# A nanobody against a Bacillus recombinase domain: interface review

## The starting interface

The target was a resolvase/invertase-type recombinase catalytic domain-containing protein from Bacillus, possibly a single domain of it.

Target sequence: MIYGYVRKSSEIQKPMLLKNIEELNQAGAEKVYCEIASESSEEKQALNELIAGLKSGDEVYLLGFNHLSRNESEVKSILEEIKARGAETKVLTK

Starting nanobody (VHH): EVQLLESGGGEVQPGGSLRLSCAASGFAVSDNVMSWYRQAPGKQREWVSTIKPDGSTTYAESVKGRFTISRDNAKNTLYLQMSSLRAEDTAVYYCAKKQTTYRPRDMIVDWYWGQGTLVTVKP

This is the structural model for those sequences.
Amino acid sequence: MIYGYVRKSSEIQKPMLLKNIEELNQAGAEKVYCEIASESSEEKQALNELIAGLKSGDEVYLLGFNHLSRNESEVKSILEEIKARGAETKVLTK
Amino acid sequence: EVQLLESGGGEVQPGGSLRLSCAASGFAVSDNVMSWYRQAPGKQREWVSTIKPDGSTTYAESVKGRFTISRDNAKNTLYLQMSSLRAEDTAVYYCAKKQTTYRPRDMIVDWYWGQGTLVTVKP
Repeated sequence: MIYGYVRKSSEIQKPMLLKNIEELNQAGAEKVYCEIASESSEEKQALNELIAGLKSGDEVYLLGFNHLSRNESEVKSILEEIKARGAETKVLTK
Repeated sequence: EVQLLESGGGEVQPGGSLRLSCAASGFAVSDNVMSWYRQAPGKQREWVSTIKPDGSTTYAESVKGRFTISRDNAKNTLYLQMSSLRAEDTAVYYCAKKQTTYRPRDMIVDWYWGQGTLVTVKP
């Protein structure tokens, strides 16, 4: 399955969240997990749920790695977990 | 009880035209984001076109200028007018209704799918 993930840190960004969901759907994402959450991993419930459900052959579409985290070492850890479940990550470029 | 029933598929010569229909029940087409997707043999399902409640439309680059999405709100029916058909347009075409699940801190966007209608463009 092709998943998408979008995160914004503030309710003010909600209109952009909806636009980002559309961009992911148009790129081929079949199911999109979205949340307004801070950088804390405890607050990224939708991302954690997405990862927990990944199966071999799945793909995760992102509009940028910053959606996973602003912390580069955390991004790397998340990408490694996705890969360990047999899934791949694709960052969409314009 | 969302139901989507596609029709209008068939065989056509290159350069020909078809109009696909999707009869909807359990919801109003006019109130929802509606899309067409297609799946060619051995390929992933790809997005074709979307119409939003406000009537705005968008198209995949591969079909721009050749395909037109529309709806008839009185008949609760979504359409895809296809013209200048090519061999690479051969696929099963799916009508899709956007489904958003809202939760306190997040949401999940998914789709209800029809069973599809086959379009074959002869070589």

Residues are numbered sequentially along each chain, without an antibody scheme. Every structure was a computational prediction, and every effect was calculated at its binding interface rather than measured.

The binder's CDR3 loop lay along a target strand, with backbone hydrogen bonds from Met107 to target Cys34 and from Val109 to target Val32. Binder Ile108 and Asp110 rested against that strand, while Val109 also met Ile21 on a target helix. Salt bridges joined binder Arg103 to target Glu49 and CDR2 Lys52 to target Glu22, and binder Asp106 sat near target Glu35. From the framework, Gln44 touched target Ile2 and Trp47 touched target Gln26.

Each candidate was built on the incumbent, the best design up to that point, and compared with it.

## CDR3 along the target strand

The first candidate carried p.Arg105Asn, at a CDR3 arginine that only grazed target Glu35, Ile36 and Glu43. The predicted effect was neutral, and the starting design stayed. Asparagine still brushed Glu35 and Ile36 but no longer reached Glu43, suggesting that arginine's length and charge contributed little despite the acidic surroundings.

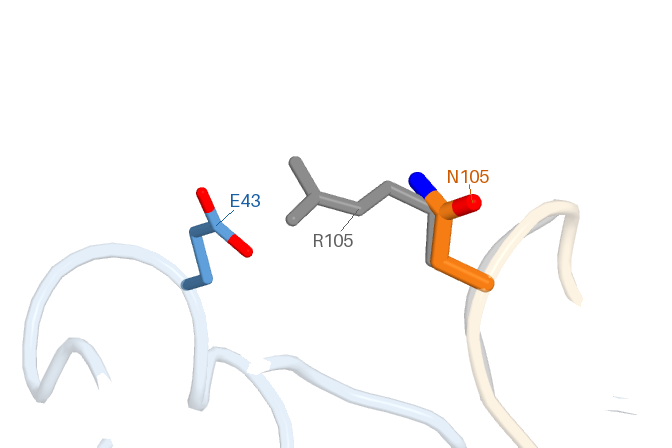
Binder p.Arg105Asn with target Glu43, showing the old side chain in gray, the new one in orange and the target in blue. These views use one predicted model apiece and draw its polar contacts as dashes; a bond that most other predictions lack is treated as absent in the text.

Next came p.Met107Trp + p.Asp110Asn. Binder Met107 had lain against target Cys34 as well as pairing with its backbone, and Asp110 had touched target Lys31. Together the replacements had a negative predicted effect and were dropped. The binder could not be placed reliably, so the cause remained open: the bulky indole may have disturbed the strand pairing, or losing an acid beside lysine may have mattered.

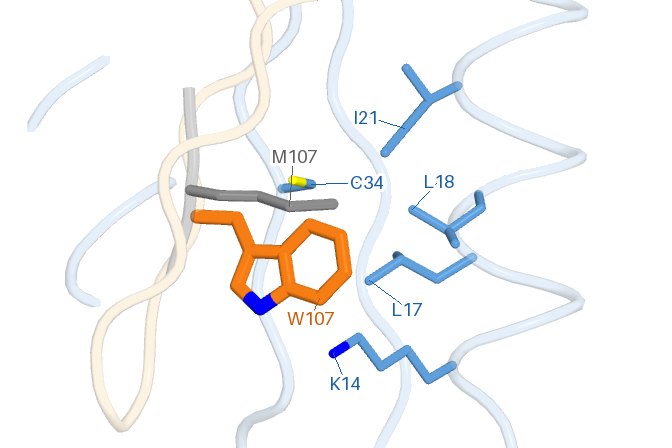
Binder p.Met107Trp among target Lys14, Leu17, Leu18, Ile21 and Cys34.

The replacement p.Ile108Leu moved the branch point of a side chain that rested on target Lys31 and Tyr33. It made essentially no predicted difference and was not kept. Leucine held the same partners, and framework Tyr37 gained a hydrogen bond to the backbone of target Asn25. The surface formed by lysine's aliphatic stem and tyrosine's ring apparently accepted either isomer.

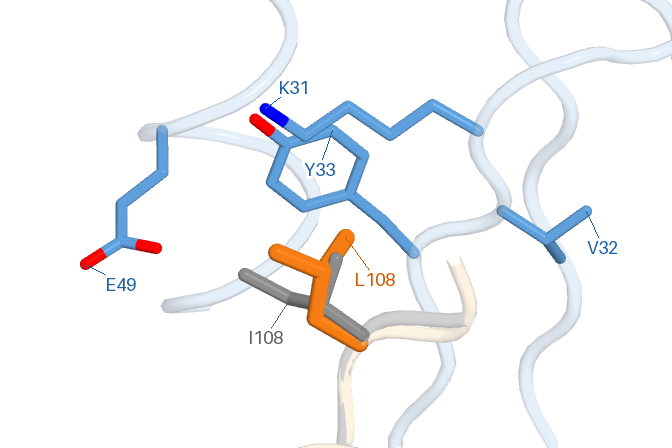
Binder p.Ile108Leu beside target Lys31, Val32, Tyr33 and Glu49.

In p.Lys52Ser + p.Ile108Val, the binder gave up the lysine that bridged to target Glu22 and shortened the side chain lying on target Lys31 and Tyr33. The predicted effect was negative, leaving the incumbent in place. No dependable binding geometry emerged. Serine could not preserve the salt bridge and valine offered less nonpolar surface, but the pair did not separate these possible costs.

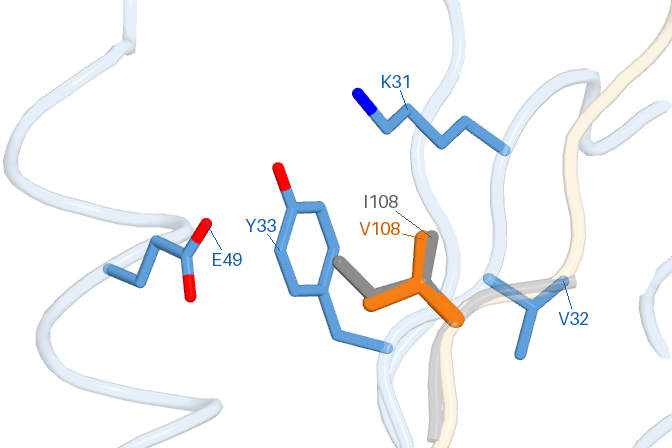
Binder p.Ile108Val beside target Lys31, Val32, Tyr33 and Glu49.

With p.Arg105Tyr, an aromatic ring replaced the arginine that skimmed target Glu35, Ile36 and Glu43. This candidate was set aside for a negative predicted effect, and its placement was too uncertain to yield contacts. Since asparagine had been tolerated, the rigid bulk of the ring was a likelier cause than the lost charge.

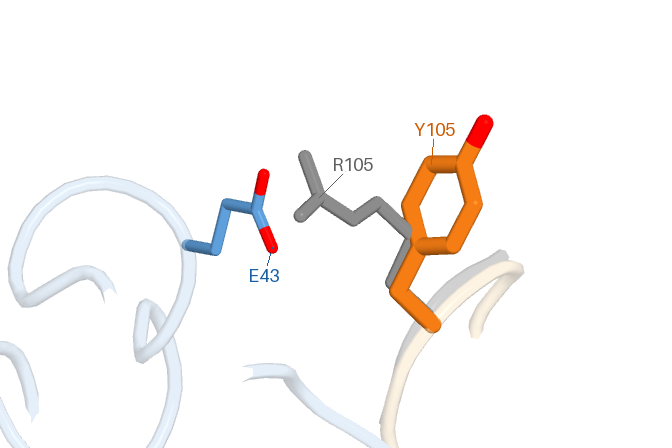
Binder p.Arg105Tyr with target Glu43.

The candidate p.Arg105Lys + p.Ile108Phe changed the same lightly engaged arginine along with the isoleucine against target Lys31 and Tyr33. Its predicted effect was negative, and neither replacement was retained. There was no trustworthy model of the complex to explain why. Phenylalanine may have been too large for a site that accepted leucine, although a contribution from the lysine could not be excluded.

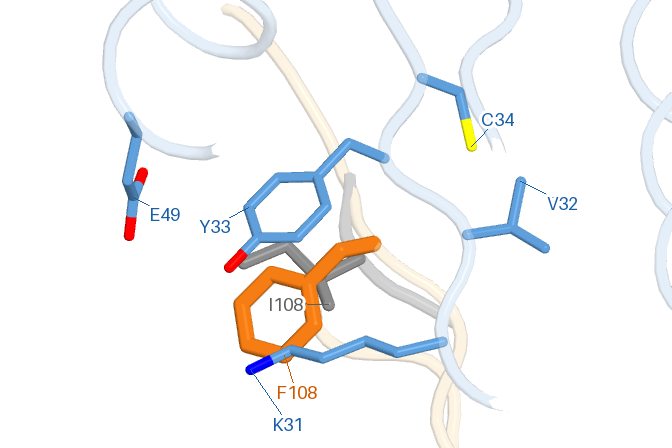
Binder p.Ile108Phe with target Lys31, Val32, Tyr33, Cys34 and Glu49.

In p.Ile108Val + p.Asp110Glu, both original residues had touched target Lys31, and the isoleucine had also met target Tyr33. The predicted effect was positive, and this candidate became the incumbent. Val108 kept both partners, while Glu110 lay against Lys31 and formed a salt bridge with it. Glutamate's extra methylene plausibly brought the charges within reach, though neither replacement was tested alone. Elsewhere, binder Lys98 took over from Lys52 in bridging to target Glu22, binder Trp111 gained contact with target Val32, and framework Gln44 left target Ile2.

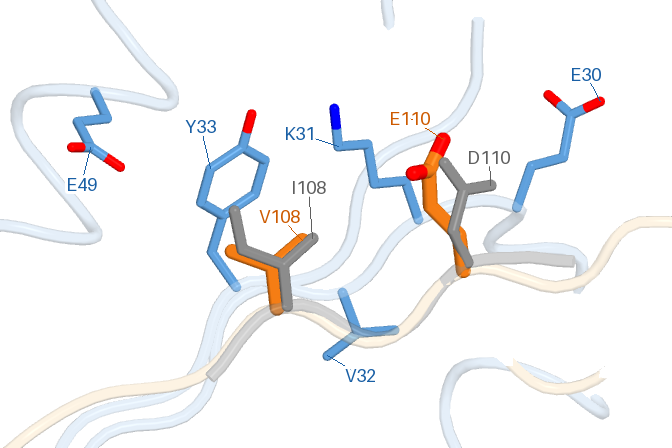
Binder p.Ile108Val + p.Asp110Glu with target Glu30, Lys31, Val32, Tyr33 and Glu49.

## CDR3 and the flanking target helices

On that background, p.Arg103Pro + p.Pro104Glu replaced the arginine paired with target Glu49 and a proline that had no consistent target partner. A strongly negative predicted effect ruled the pair out. The binder had no reliable placement, which left several explanations possible: the salt bridge was removed, an acid was added near an acidic helix, and the shifted proline could have reshaped the loop.

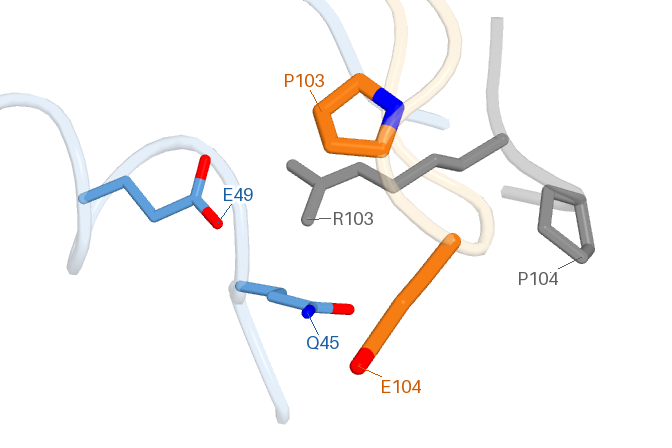
Binder p.Arg103Pro + p.Pro104Glu, overlaid on the earlier design's pose, with target Gln45 and Glu49.

The candidate p.Arg103Ala + p.Val109Tyr also altered the partner of target Glu49, together with the valine that touched target Ile21 and bonded to the backbone of target Val32. The predicted effect was strongly negative, and the incumbent stood. With no credible arrangement to inspect, the loss could have reflected the missing charge, crowding by tyrosine, or both.

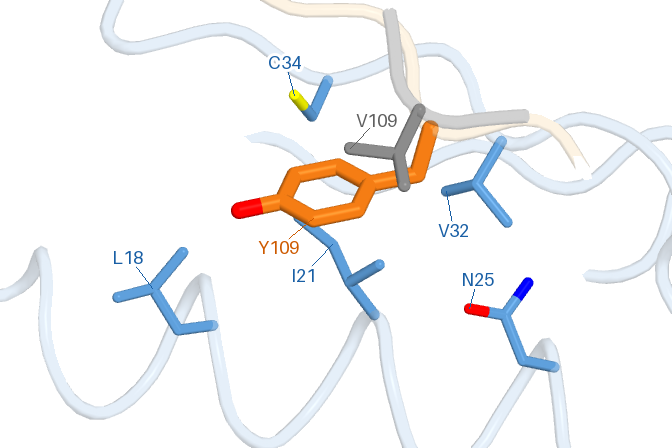
Binder p.Val109Tyr among target Leu18, Ile21, Asn25, Val32 and Cys34.

Further along CDR3, p.Trp111Leu reduced a large aromatic side chain that had contacted target Ile21, Asn25 and Val32. Its predicted effect was positive, and Leu111 was carried forward with Val108 and Glu110. Leucine sat against target Asn25 and Glu30, and its backbone hydrogen-bonded to that of Glu30, extending the strand pairing. The framework also engaged: Tyr37 bonded to the backbone of target Asn25, Gln44 bonded to target Tyr61, and Arg45 formed a salt bridge with target Glu30. The smaller side chain probably let both loop and framework settle closer to the target.

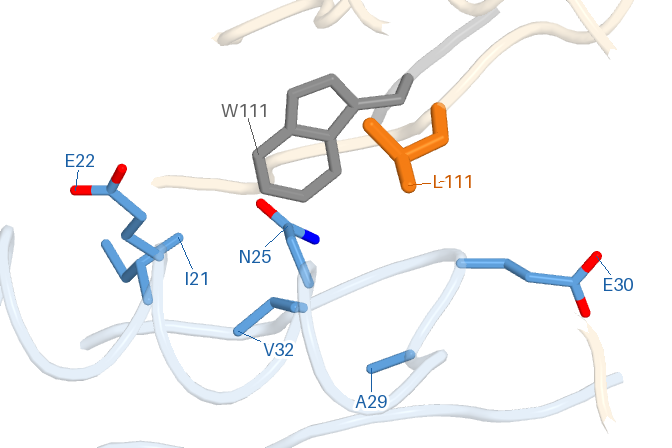
Binder p.Trp111Leu with target Ile21, Glu22, Asn25, Ala29, Glu30 and Val32.

The replacement p.Val109Tyr was then made alone, at the valine that met target Ile21 and paired with target Val32. It was rejected, with a strongly negative predicted effect. Although the complex could not be modelled with confidence, this showed that tyrosine was damaging even with binder Arg103 intact. The space between the target's helix and strand probably had too little room for the ring.

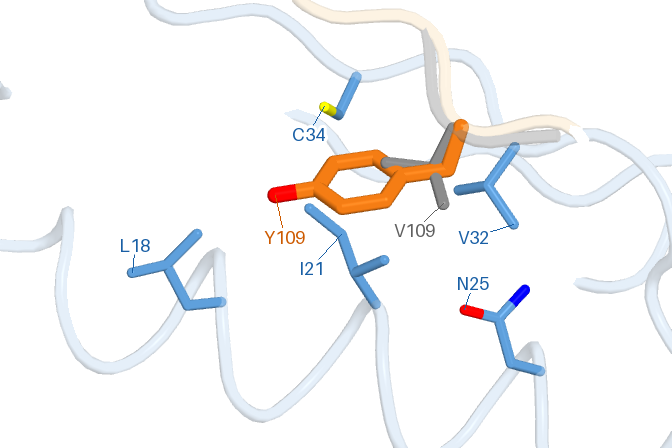
Binder p.Val109Tyr with target Leu18, Ile21, Asn25, Val32 and Cys34.

## The charged residues around the strand

The next candidate repeated p.Arg105Asn on the current incumbent, where the arginine made only glancing contact with target Glu35 and Ile36. Again the predicted effect was neutral, so arginine remained. Asparagine made the same faint contacts, supporting the view that this position did not need a positive charge.

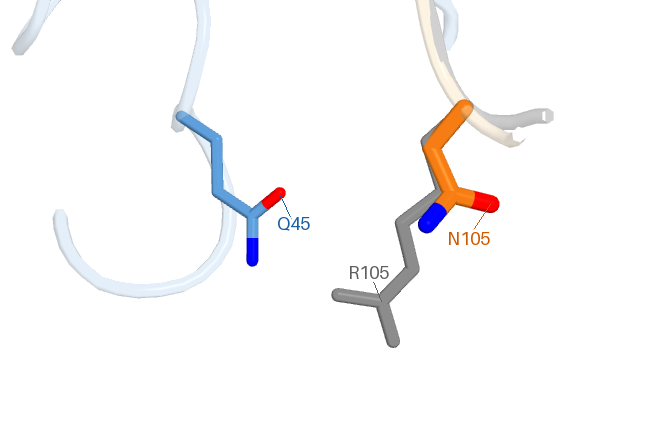
Binder p.Arg105Asn with target Gln45.

The same exchange two residues earlier, p.Arg103Asn, involved the arginine that bridged to target Glu49. Here the predicted effect was strongly negative, and the replacement was discarded. Asn103 found no lasting partner, binder Asp106 now lay close to the like charge of Glu49, and binder Glu110 lost its salt bridge to target Lys31. Arg103 thus seemed both to anchor the loop and to offset the local negative charge, consistent with the paired replacements that had removed it.

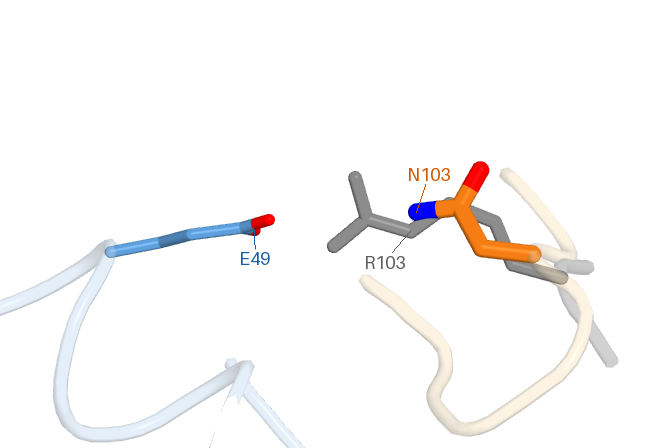
Binder p.Arg103Asn with target Glu49.

With p.Glu110His, an imidazole replaced the carboxylate of the residue that lay against target Lys31 and paired with its charge. The incumbent was kept because the predicted effect was strongly negative. Histidine still touched Lys31 but formed no salt bridge, and framework Tyr37, Gln44 and Arg45 lost their links to target Asn25, Tyr61 and Glu30. Contact alone appeared insufficient; the acid may have helped hold the binder in an orientation that engaged the framework.

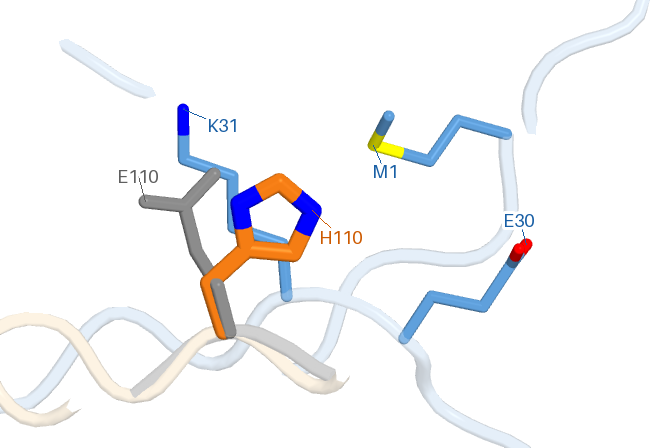
Binder p.Glu110His with target Met1, Glu30 and Lys31.

Two binder acids changed in p.Asp106Leu + p.Glu110Arg. Asp106 had rested against target Ala46 and the similarly charged Glu35, while Glu110 had bridged to target Lys31. The combination had a strongly negative predicted effect and went no further. Leu106 contacted target Gln45 and Ala46, Arg110 put a positive charge against Lys31, and the same framework links disappeared as with histidine. Repulsion at position 110 was a plausible cause, but leucine's own effect remained unknown.

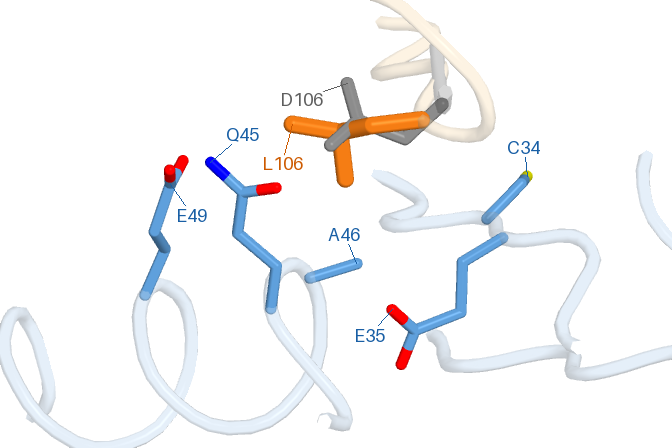
Binder p.Asp106Leu with target Cys34, Glu35, Gln45, Ala46 and Glu49.

## CDR2 and the middle of CDR3

The candidate p.Thr58Gln + p.Asp106Asn changed a CDR2 threonine with no stable target contact and the aspartate beside target Glu35 and Ala46. A positive predicted effect made it the incumbent. Gln58 hydrogen-bonded to target Glu22, and binder Lys52 regained its salt bridge to that residue. Asn106 kept the aspartate's contacts without placing a negative charge beside Glu35. Glutamine's longer reach and the relief of repulsion could each have helped, and their shares could not be separated.

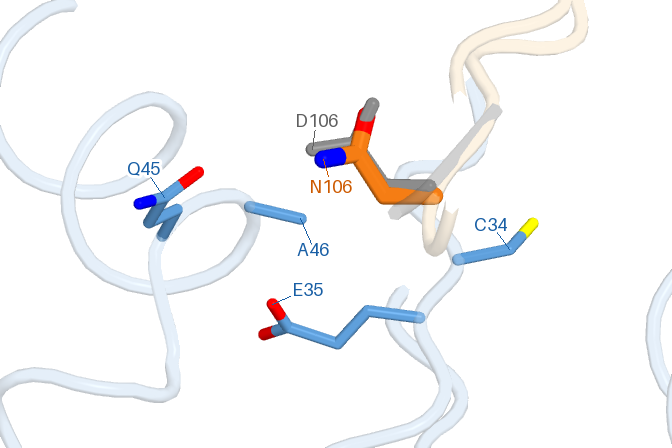
Binder p.Asp106Asn with target Cys34, Glu35, Gln45 and Ala46.

The replacement p.Met107Val shortened the residue that both leaned on target Cys34 and bonded to its backbone. The predicted effect was negative, so methionine stayed. Valine preserved the backbone hydrogen bond but lost the packing against Cys34. A long, flexible side chain seemed to fill this site better than a short, branched one, a reading also compatible with the earlier pair containing rigid tryptophan.

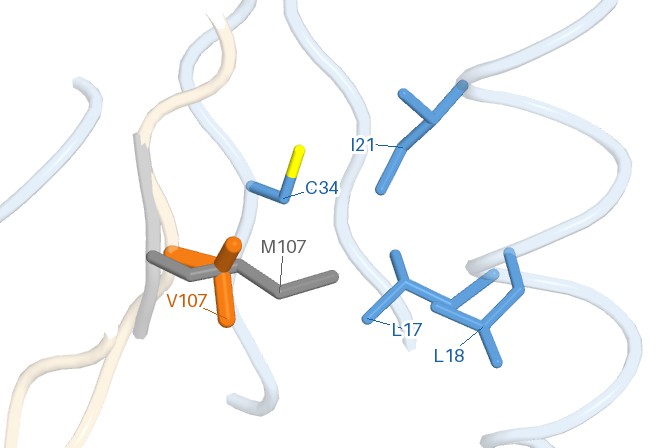
Binder p.Met107Val among target Leu17, Leu18, Ile21 and Cys34.

## The interface as a whole

The best design carried p.Thr58Gln + p.Asp106Asn + p.Ile108Val + p.Asp110Glu + p.Trp111Leu. Relative to the start, the predicted effect was strongly positive, and the interface was modelled with moderate confidence.

Final sequence: EVQLLESGGGEVQPGGSLRLSCAASGFAVSDNVMSWYRQAPGKQREWVSTIKPDGSTQYAESVKGRFTISRDNAKNTLYLQMSSLRAEDTAVYYCAKKQTTYRPRNMVVELYWGQGTLVTVKP

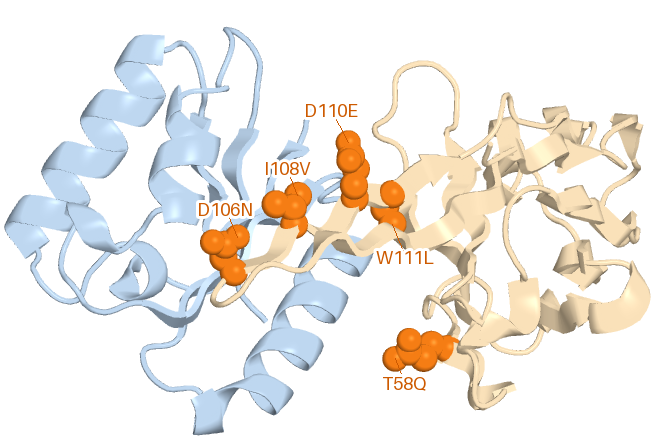
The whole final complex, with the target in pale blue, the binder in pale orange and the side chains that differ from the start as orange spheres.

In the final model, binder Arg105, Met107, Val109 and Leu111 paired through their backbones with target Ile36, Cys34, Val32 and Glu30, respectively. Framework Tyr37, Gln44, Trp47 and Trp113 met target Asn25, Tyr61, Gln26 and Glu30. Binder Glu110 still touched target Lys31, but neither that salt bridge nor the one from binder Arg45 appeared in this model, so both remained tentative.

Overall, the predictions favored a CDR3 that ran along the target strand, with arginine at binder position 103 facing target Glu49 and glutamate at 110 facing target Lys31. Along that stretch they favored methionine at 107, compact valine at 109 and leucine over tryptophan at 111, while accepting modest aliphatic residues at 108 and either arginine or asparagine at 105. Neutral amides at 58 and 106 were favored as a pair. They disfavored tyrosine at 105 and especially at 109, shortening Met107 to valine, removing Arg103, and giving up the acid at 110.